The starting design is a 69-residue minibinder that lays its first helix across a bacterial CheW-like domain-containing protein.

Target sequence: MEENKILNKKIDKEQNTLRNQNILFQGIAFYLDDNIYTLDVMYIRSIITVKKIFRVPNTTEKVLGVLNLRGSILPVYSLKMILELDDPLKNQNVITDEEKFIIMVNKDKDVFGIMIDSIYKKIVATNENYREGNFLKQWAKNFIFGGVLLDEDKEILVINIENMLKYMISLK

Starting binder sequence: MRKAKVKVEKDGEVAKVTLRFSDGSLTTEEILELLKENSKEIFEKIREVFGDDEDPDDIELEIEVKKSN

A model of the two together, with the target as the first chain:
């Protein structure tokens, strides 16, 4: 059948393209202030616009609060505060109508949000543009980073989601 | 799994939500789990005090720990 033959040829071409690029992972890159970060899309459940986020008393300042997502109360973290940057949102009792986004992360049994300033773009990590390890001396204070991507003249810090989860579970 | 006594009060356009829990001090993780496990009751009680077609402008959360029971 001509339609099935065309479809199979298209599928084969897409598969060969991926193999030829030596893709390690794909990420959504985003800004915190003037710096660019990314995490693997396999852990991203969704990206949503900021809804109402309600502060929770007696929790660390690294937790901005909680939101209601389809009847579940889920935590939203300040990635800026986790990275020891300042986050003015930490002082707000309710966060609404911000120009910011929330990346909803799903890793194993954990579902949580990360507040980001804005989306940069989808990024593809390959052995030619990705360097793993402690290459990041100026950023290496925080063990949640797994490496750096080079996108033209921009450095993009890659988050290791397992290390970030270990840190978040230990929050006082 | 964990249940708390949920109280919701209306203060103008603010929903004041109190969760009373009967044991110990709570870590950040325990507080977040408490809220997750009581989500349905919290929002049901908010609707009771605001009405079916109205939403609060703010929700203020309080966690109270009752030790001697």
């Amino acid at each position: 059948m001509e339609e099935n033959k065309i479809l199979n040829k298209k599928i084969d071409k897409e598969q060969n393209t991926l193999r030829n690029q030596n893709i390690l992972f794909q990420g959504i890159a985003f800004y915190l202030d003037d710096n660019i970060y990314t995490l693997d899309v396999m852990y991203i459940r969704s990206i949503i616009t900021v809804k109402k986020i309600f502060r929770v008393p007696n929790t660390t300042e690294k937790v901005l609060g909680v939101l209601n997502l389809r009847g579940s109360i889920l935590p939203v973290y300040s990635l800026k505060m986790i990275l020891e940057l300042d986050d003015p949102l930490k002082n707000q009792n309710v966060i609404t109508d911000e120009e910011k986004f929330i990346i909803m992360v799903n890793k194993d049994k954990d579902v949580f949000g990360i507040m980001i300033d804005s989306i940069y773009k989808k990024i593809v990590a390959t052995n030619e543009n990705y360097r793993e390890g402690n290459f990041l001396k100026q950023w290496a204070k925080n063990f949640i980073f797994g490496g750096v991507l080079l996108d033209e003249d921009k450095e993009i810090l890659v988050i290791n989601i397992e290390n970030m989860l270990k840190y978040m579970i230990s929050l006082k | 799994m964990r249940k708390a006594k949920v109280k919701v009060e209306k203060d103008g356009e603010v929903a004041k939500v109190t969760l009373r829990f009967s044991d110990g001090s709570l870590t950040t993780e325990e507080i977040l789990e408490l809220l997750k496990e009581n989500s349905k009751e919290i929002f049901e009680k908010i609707r009771e005090v605001f009405g079916d077609d109205e939403d609060p402008d703010d929700i203020e959360l309080e966690i109270e720990v009752k030790k001697s029971n």

At one end of the helix, binder Thr28 packs against target Thr59 and Thr60 and hydrogen-bonds to the backbone of Thr60 and Lys172. Next, binder Ile31 rests on target Asn58 and Thr59, Leu32 on Val63 and Pro75, and Leu35 on Val56. Binder Ser39 lies against target Ser72 and Ile73 and hydrogen-bonds to the Ile73 backbone. Binder Ile42 and Phe43 also meet Ile73, with Phe43 reaching Asn68. Outside the helix, binder Ile59 contacts target Phe54.

All structures and binding effects described here are computed predictions, not laboratory observations. Each variant carries mutations in the binder and is compared with the parent, the best design up to that point.

## Variant 1

T28S+I31L+S39M is strongly disfavored by the calculation. All these positions face the target from the helix. Serine lacks the threonine methyl group, leucine moves the branch point beside target Asn58 and Thr59, and methionine removes the hydroxyl that bonds to the Ile73 backbone. The variant has no reliable pose, so its contacts cannot show which change matters.

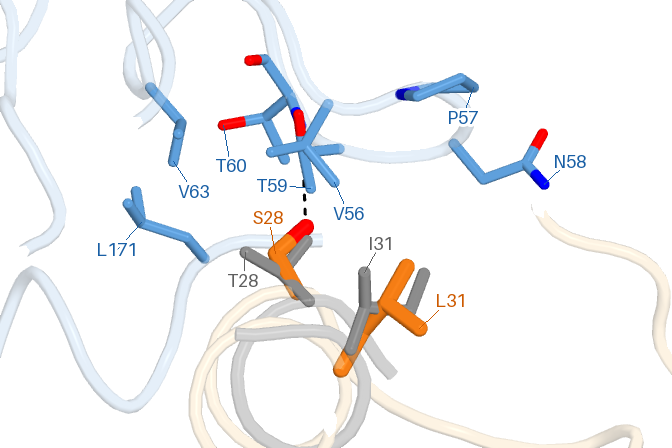
T28S and I31L near target Asn58, Thr59 and Thr60, with old side chains in gray, new ones in orange and target residues in blue. The close-ups each come from a single predicted structure, whose polar contacts are dashed; the text goes by what most predictions agree on, which may be fewer bonds.

## Variant 2

I31Y+D57F is far inferior by the score. Tyrosine puts a large ring where isoleucine fits against the target's Asn58–Thr59 loop, and phenylalanine replaces a binder loop aspartate that grazes target Lys52. Crowding at position 31 is plausible, but the binding mode is too uncertain to confirm it.

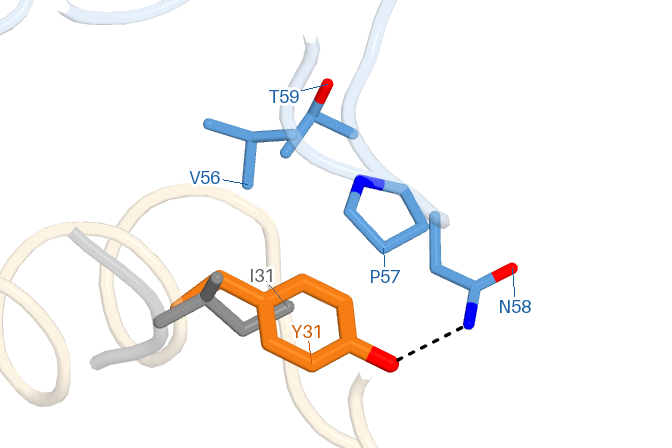
I31Y beside target Val56, Pro57, Asn58 and Thr59.

## Variant 3

The calculation disfavors L32A+F43Q. Alanine is too short to fill the space leucine occupies against target Val63 and Pro75, and glutamine offers a polar amide where phenylalanine covers Asn68 and Ile73. No dependable pose emerges, and lost nonpolar packing is a reasonable explanation.

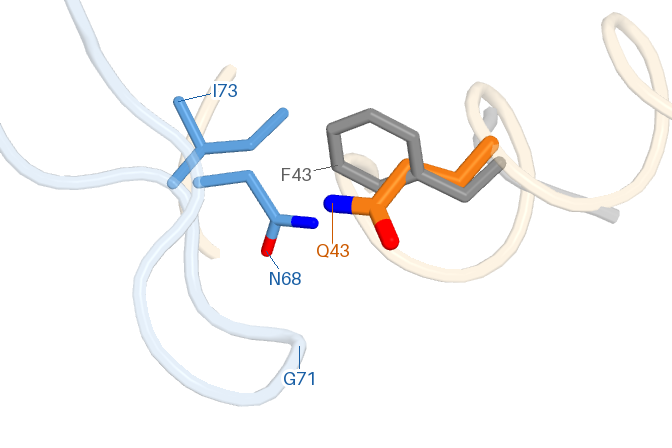
F43Q near target Asn68, Gly71 and Ile73, with the variant overlaid on the parent's pose.

## Variant 4

S39L+I63T scores as far inferior to the parent. Leucine is bulkier than the serine lying against target Ser72 and Ile73, and its side chain cannot hydrogen-bond. Threonine adds polarity to the binder's third strand, where Ile63 brushes target Pro57 and Asn58. The model cannot place this variant with confidence.

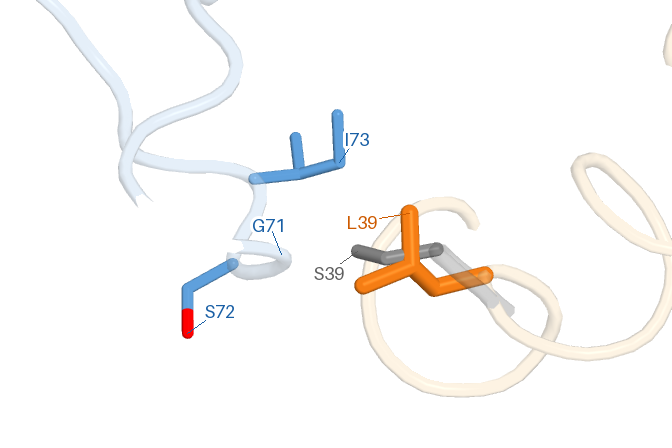
S39L beside target Gly71, Ser72 and Ile73.

## Variant 5

T28S+S39L+E60P is disfavored by the calculation. It alters both helix residues that hydrogen-bond to the target backbone, although Ser28 keeps a hydroxyl. Binder Glu60 has no steady target contact, but proline lacks a backbone NH and could disturb the third strand. With the pose unresolved, these possibilities cannot be separated.

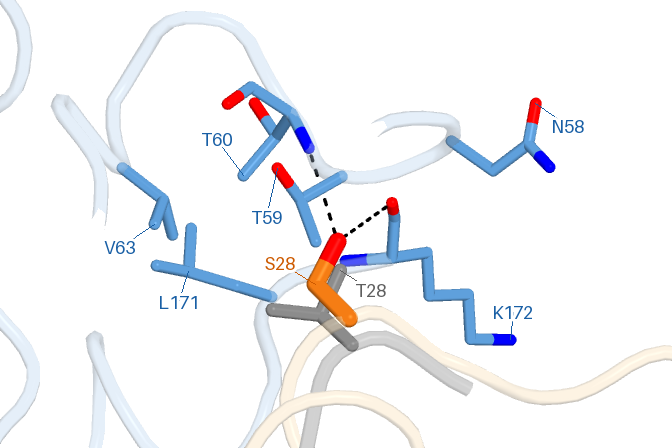
T28S among target Thr59, Thr60, Leu171 and Lys172.

## Variant 6

By the score, L35M+S39L is greatly inferior. Methionine keeps position 35 nonpolar but trades the branched leucine on target Val56 for a more flexible chain. One helical turn away, Leu39 again forfeits the hydrogen bond to target Ile73. The complex is poorly defined, suggesting that hydrophobicity alone is insufficient here.

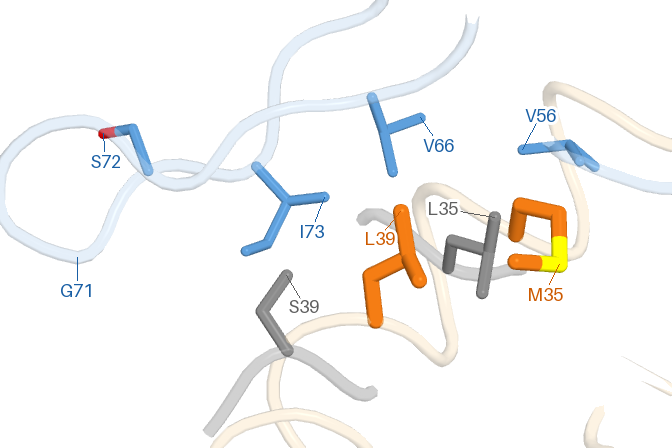
L35M and S39L near target Val56, Val66, Ser72 and Ile73.

## Variant 7

I31V+S39F is inferior by the score. Valine shortens the side chain that meets target Asn58 and Thr59, while phenylalanine introduces a ring where serine closely approaches the Ile73 backbone. A gap at the first site or crowding at the second could be responsible, though there is no trustworthy pose to inspect.

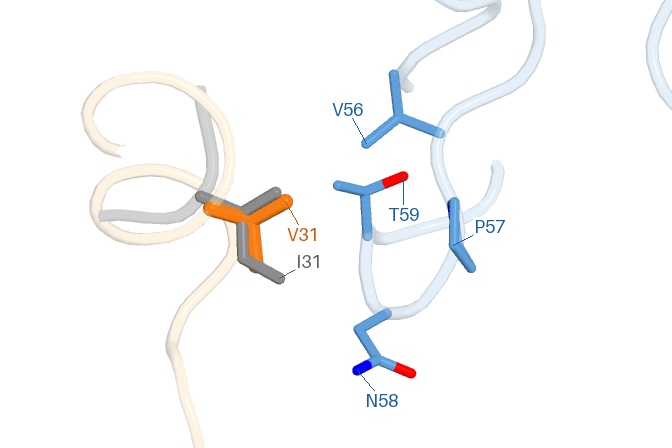
I31V beside target Val56, Pro57, Asn58 and Thr59.

## Variant 8

The calculation strongly disfavors L35R+K36L. Together the mutations shift a positive charge from binder position 36, which only skims target Ile73, to position 35, which faces Val56. The variant finds no settled placement. A valine offers nothing to compensate a charge, so burying arginine there is probably costly.

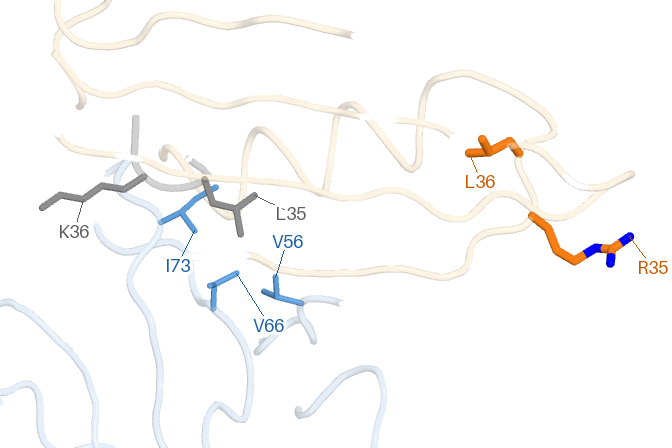
L35R and K36L near target Val56, Val66 and Ile73, with the variant superimposed on the parent's pose.

## Variant 9

L35K+D57N is also heavily disfavored. Lysine brings another positive charge to the site facing target Val56, and asparagine neutralizes the binder aspartate near target Lys52. The pose is again unreliable, and the result is consistent with a preference for nonpolar packing at position 35.

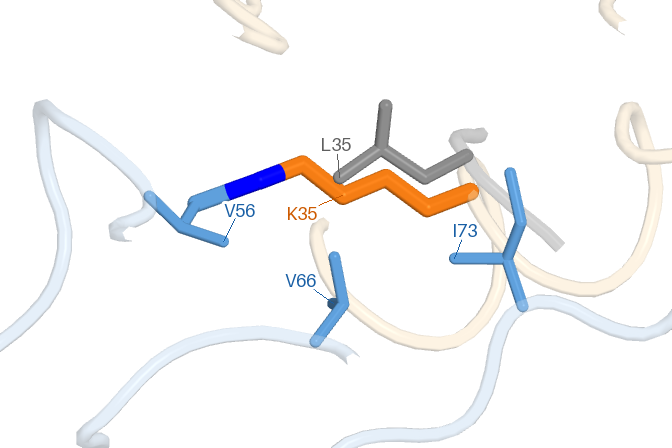
L35K near target Val56, Val66 and Ile73.

## Variant 10

The score marks S39L+I63L as inferior. Exchanging isoleucine for leucine is a conservative change at a position that only lightly contacts target Pro57 and Asn58, yet the binding mode becomes uncertain. Suspicion falls mainly on Leu39 and its lost hydrogen bond to target Ile73, although this mutation is not tested alone.

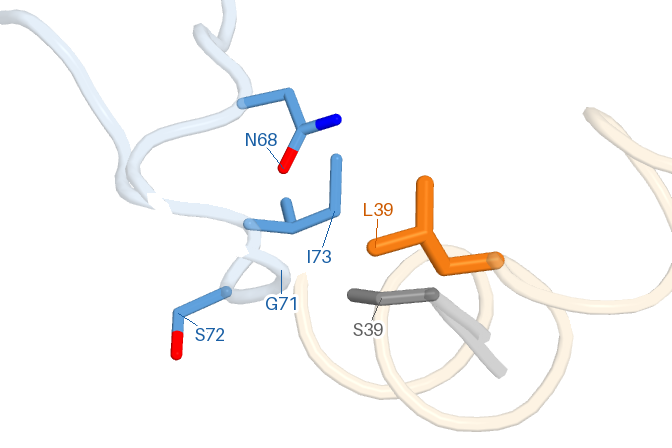
S39L among target Asn68, Gly71, Ser72 and Ile73.

## Variant 11

L35R+P56A+L61F is far inferior by the score. Arginine again replaces the leucine on target Val56. Alanine loosens a binder loop with no steady contact at that position, and phenylalanine enlarges a strand residue that grazes target Phe54 through Pro57 and Val66. No credible pose results, and any of these changes could contribute.

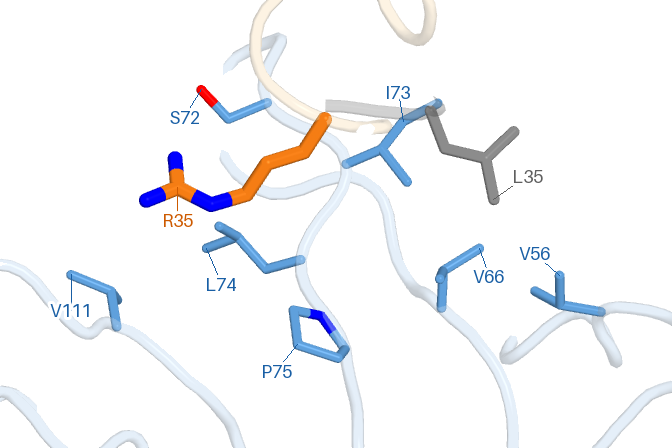
L35R near target Val56, Val66, Ile73 and Pro75, with the variant laid over the parent's pose.

## Variant 12

D23G+E29H+E60I is strongly favored by the calculation and becomes the parent. Binder Glu29 scarcely reaches Ile169, on a target helix, whereas His29 packs against it, as a flat, largely neutral ring can. Neither Gly23 in a loop nor Ile60 in the third strand makes steady target contact, although isoleucine's β-branched shape generally suits strands. Binder Glu33 now lies near target Asp110, a potentially repulsive pairing.

The histidine contact is the visible gain, but the mutations arrive together, and each also removes a negative charge. None can take sole credit.

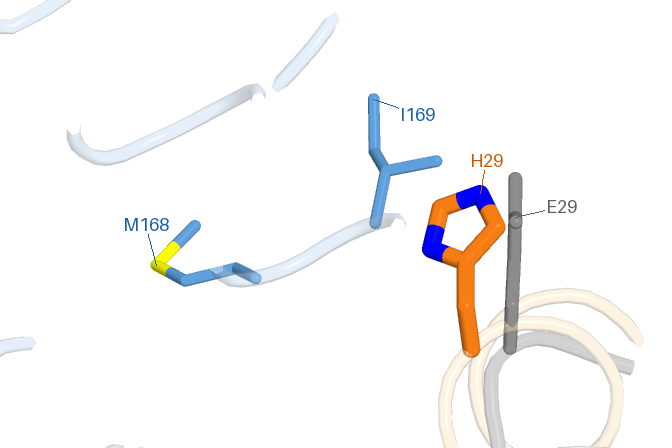
E29H beside target Met168 and Ile169.

## Variant 13

S25D+E33N+D52E is about level with the parent by the score and is not carried forward. Asparagine at binder position 33 removes the like-charge pairing with target Asp110 but forms no steady contact in its place. The loop positions 25 and 52 lack steady contacts before and after. Either the repulsion costs little or the other mutations offset its relief.

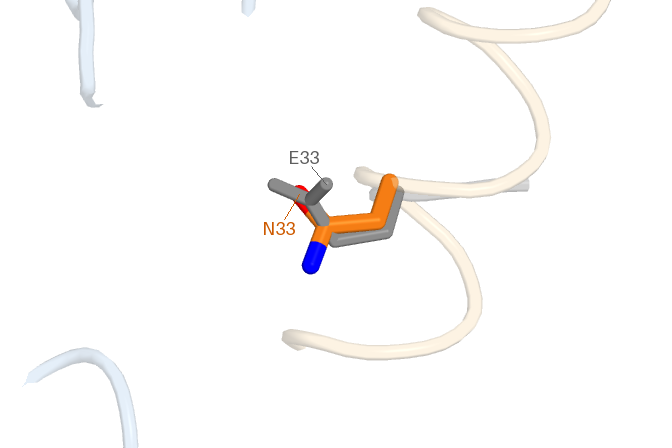
E33N, with no target residue near enough to be drawn.

## Variant 14

T28S+L35M is disfavored by the calculation. Ser28 retains the hydrogen bonds to the backbone of target Thr60 and Lys172, and its own backbone bonds to Leu171 and Lys172. It still rests on Thr59 and Leu171 but no longer packs against Thr60. Met35 keeps target Val56 and extends to Val66 and Ile73. Binder Leu32 also gains target Tyr77, and binder Leu61 gains Val56.

A wider spread of contacts therefore need not improve predicted binding. The missing threonine methyl or the cost of ordering a flexible methionine may outweigh the additions.

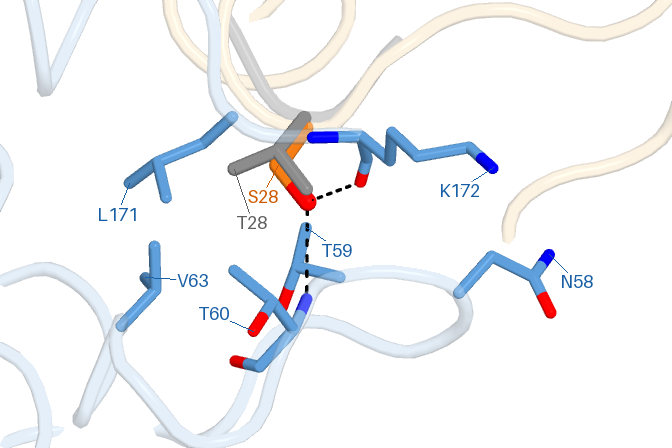
T28S near target Thr59, Thr60, Val63, Leu171 and Lys172.

## Variant 15

G23D+H29E+E54V is superior by the score and becomes the parent. It restores the original residues at 23 and 29, leaving only E54V and E60I relative to the start. Glu29 gives up the packing on target Ile169, and neither Asp23 nor Val54, both in binder loops, steadily touches the target.

The gains appear along the binder's third strand. Ile60 and Leu61 now pack on target Phe54 in place of Ile59, and Ile63 moves from target Pro57 to Val56. The proximity of binder Glu33 to target Asp110 also disappears. Val54 may help indirectly, by changing how the loop presents the strand, but the contacts do not establish this. Evidently a favored design does not require His29.

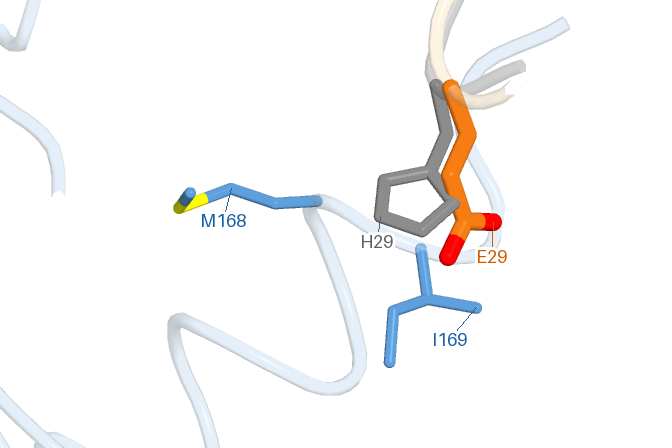
H29E beside target Met168 and Ile169.

## Variant 16

The calculation heavily disfavors L35T+S39H+L61M. Threonine is shorter and more polar than the leucine on target Val56. Histidine can hydrogen-bond, but is much larger than the serine beside target Ile73, and methionine alters the strand's packing on Phe54. No firm pose is obtained, hinting that polarity at position 39 may be insufficient without small size.

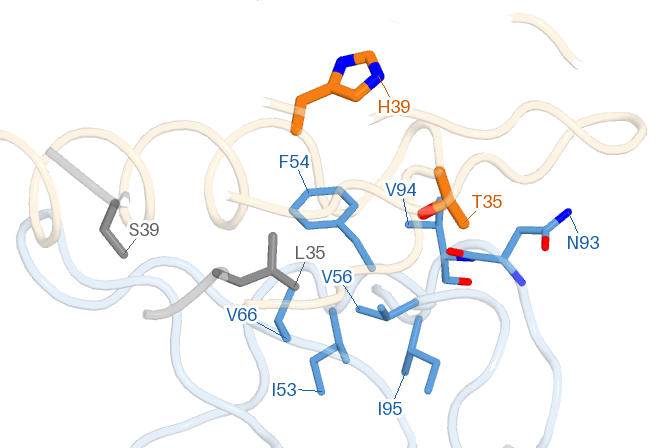
L35T and S39H with target Phe54, Val56, Val66 and Val94, the variant being overlaid on the parent's pose.

## Variant 17

L35F+S39L+I60W proves far inferior by the score. Every mutation enlarges an interface residue, facing target Val56, Ile73 and Phe54 respectively, and Leu39 also loses the hydroxyl. The model offers no convincing placement. Overpacking is a plausible cause, but tryptophan at 60 cannot be judged separately from the helix changes.

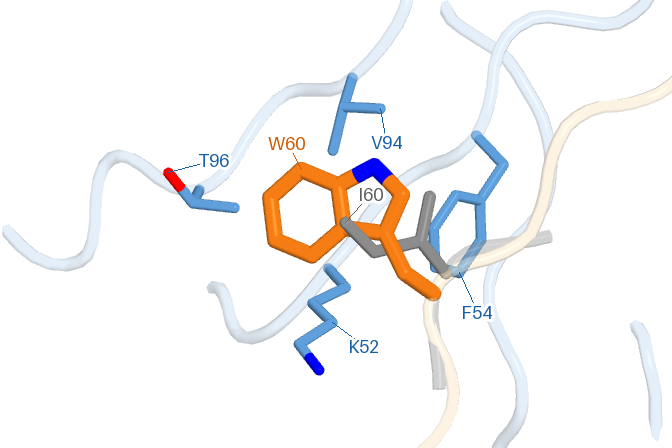
I60W near target Lys52, Phe54, Val94 and Thr96.

## Variant 18

F21Y+E29H is favored by the calculation and is carried forward. Histidine again packs on target Ile169, and binder Glu33 again lies near target Asp110. Position 21, in the binder's second strand, makes no steady target contact as either phenylalanine or tyrosine. The histidine packing is the more direct explanation, although an effect of Tyr21 on the binder's fold cannot be excluded.

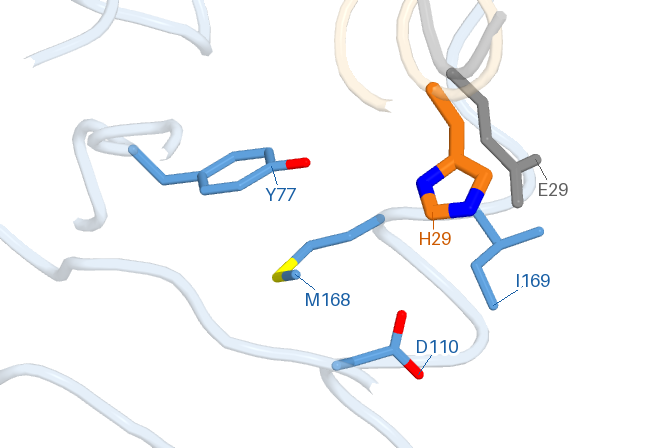
E29H near target Tyr77, Asp110, Met168 and Ile169.

## The resulting design

Variant 18 is the best design overall. It differs from the start by F21Y+E29H+E54V+E60I, is far superior to it by the score, and has a confidently predicted interface.

Final binder sequence: MRKAKVKVEKDGEVAKVTLRYSDGSLTTHEILELLKENSKEIFEKIREVFGDDVDPDDIILEIEVKKSN

The original helix contacts persist. In addition, binder Lys36 packs on target Leu74 and hydrogen-bonds to the Lys109 backbone, and a backbone hydrogen bond links binder Asp57 with target Lys52.

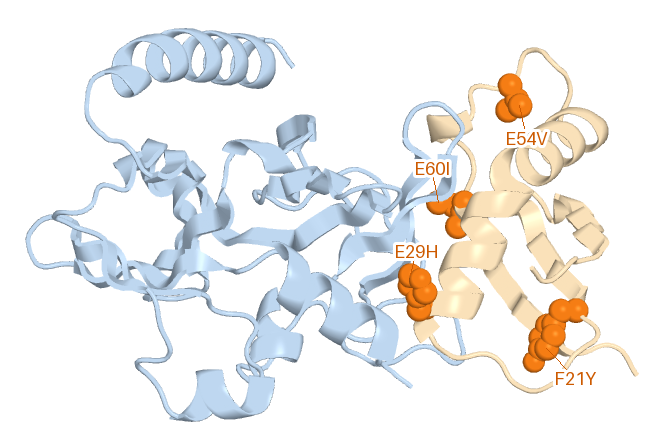
The final complex, with the target in pale blue, the binder in pale orange and side chains that differ from the start as orange spheres.

## What the target asks of a binder

The predictions favor a helix with small hydroxyl residues flanking a nonpolar center. Binder Thr28 bonds to the backbone of target Thr60 and Lys172, and Ser39 to that of Ile73. Between them, Ile31, Leu32 and Leu35 fit against target Asn58, Thr59, Val63, Pro75 and Val56, while Ile42 and Phe43 continue the cover over Ile73. At the margins, the favored additions are histidine at 29 against target Ile169 and a strand presenting branched nonpolar residues at 60, 61 and 63 to target Phe54 and Val56. Tyr21 and Val54 accompany improvements without steady target contacts.

The calculations argue against enlarging Ser39, trimming Thr28, or replacing Leu35, whether with a charged, polar, aromatic or more flexible residue. Variants that alter Ile31, or Leu32 together with Phe43, also fare worse. Because every variant combines mutations, these preferences are inferred from patterns and are best supported at the repeatedly tested positions 35 and 39. Overall, predicted binding improves when the central helix face is preserved and changes are made around it.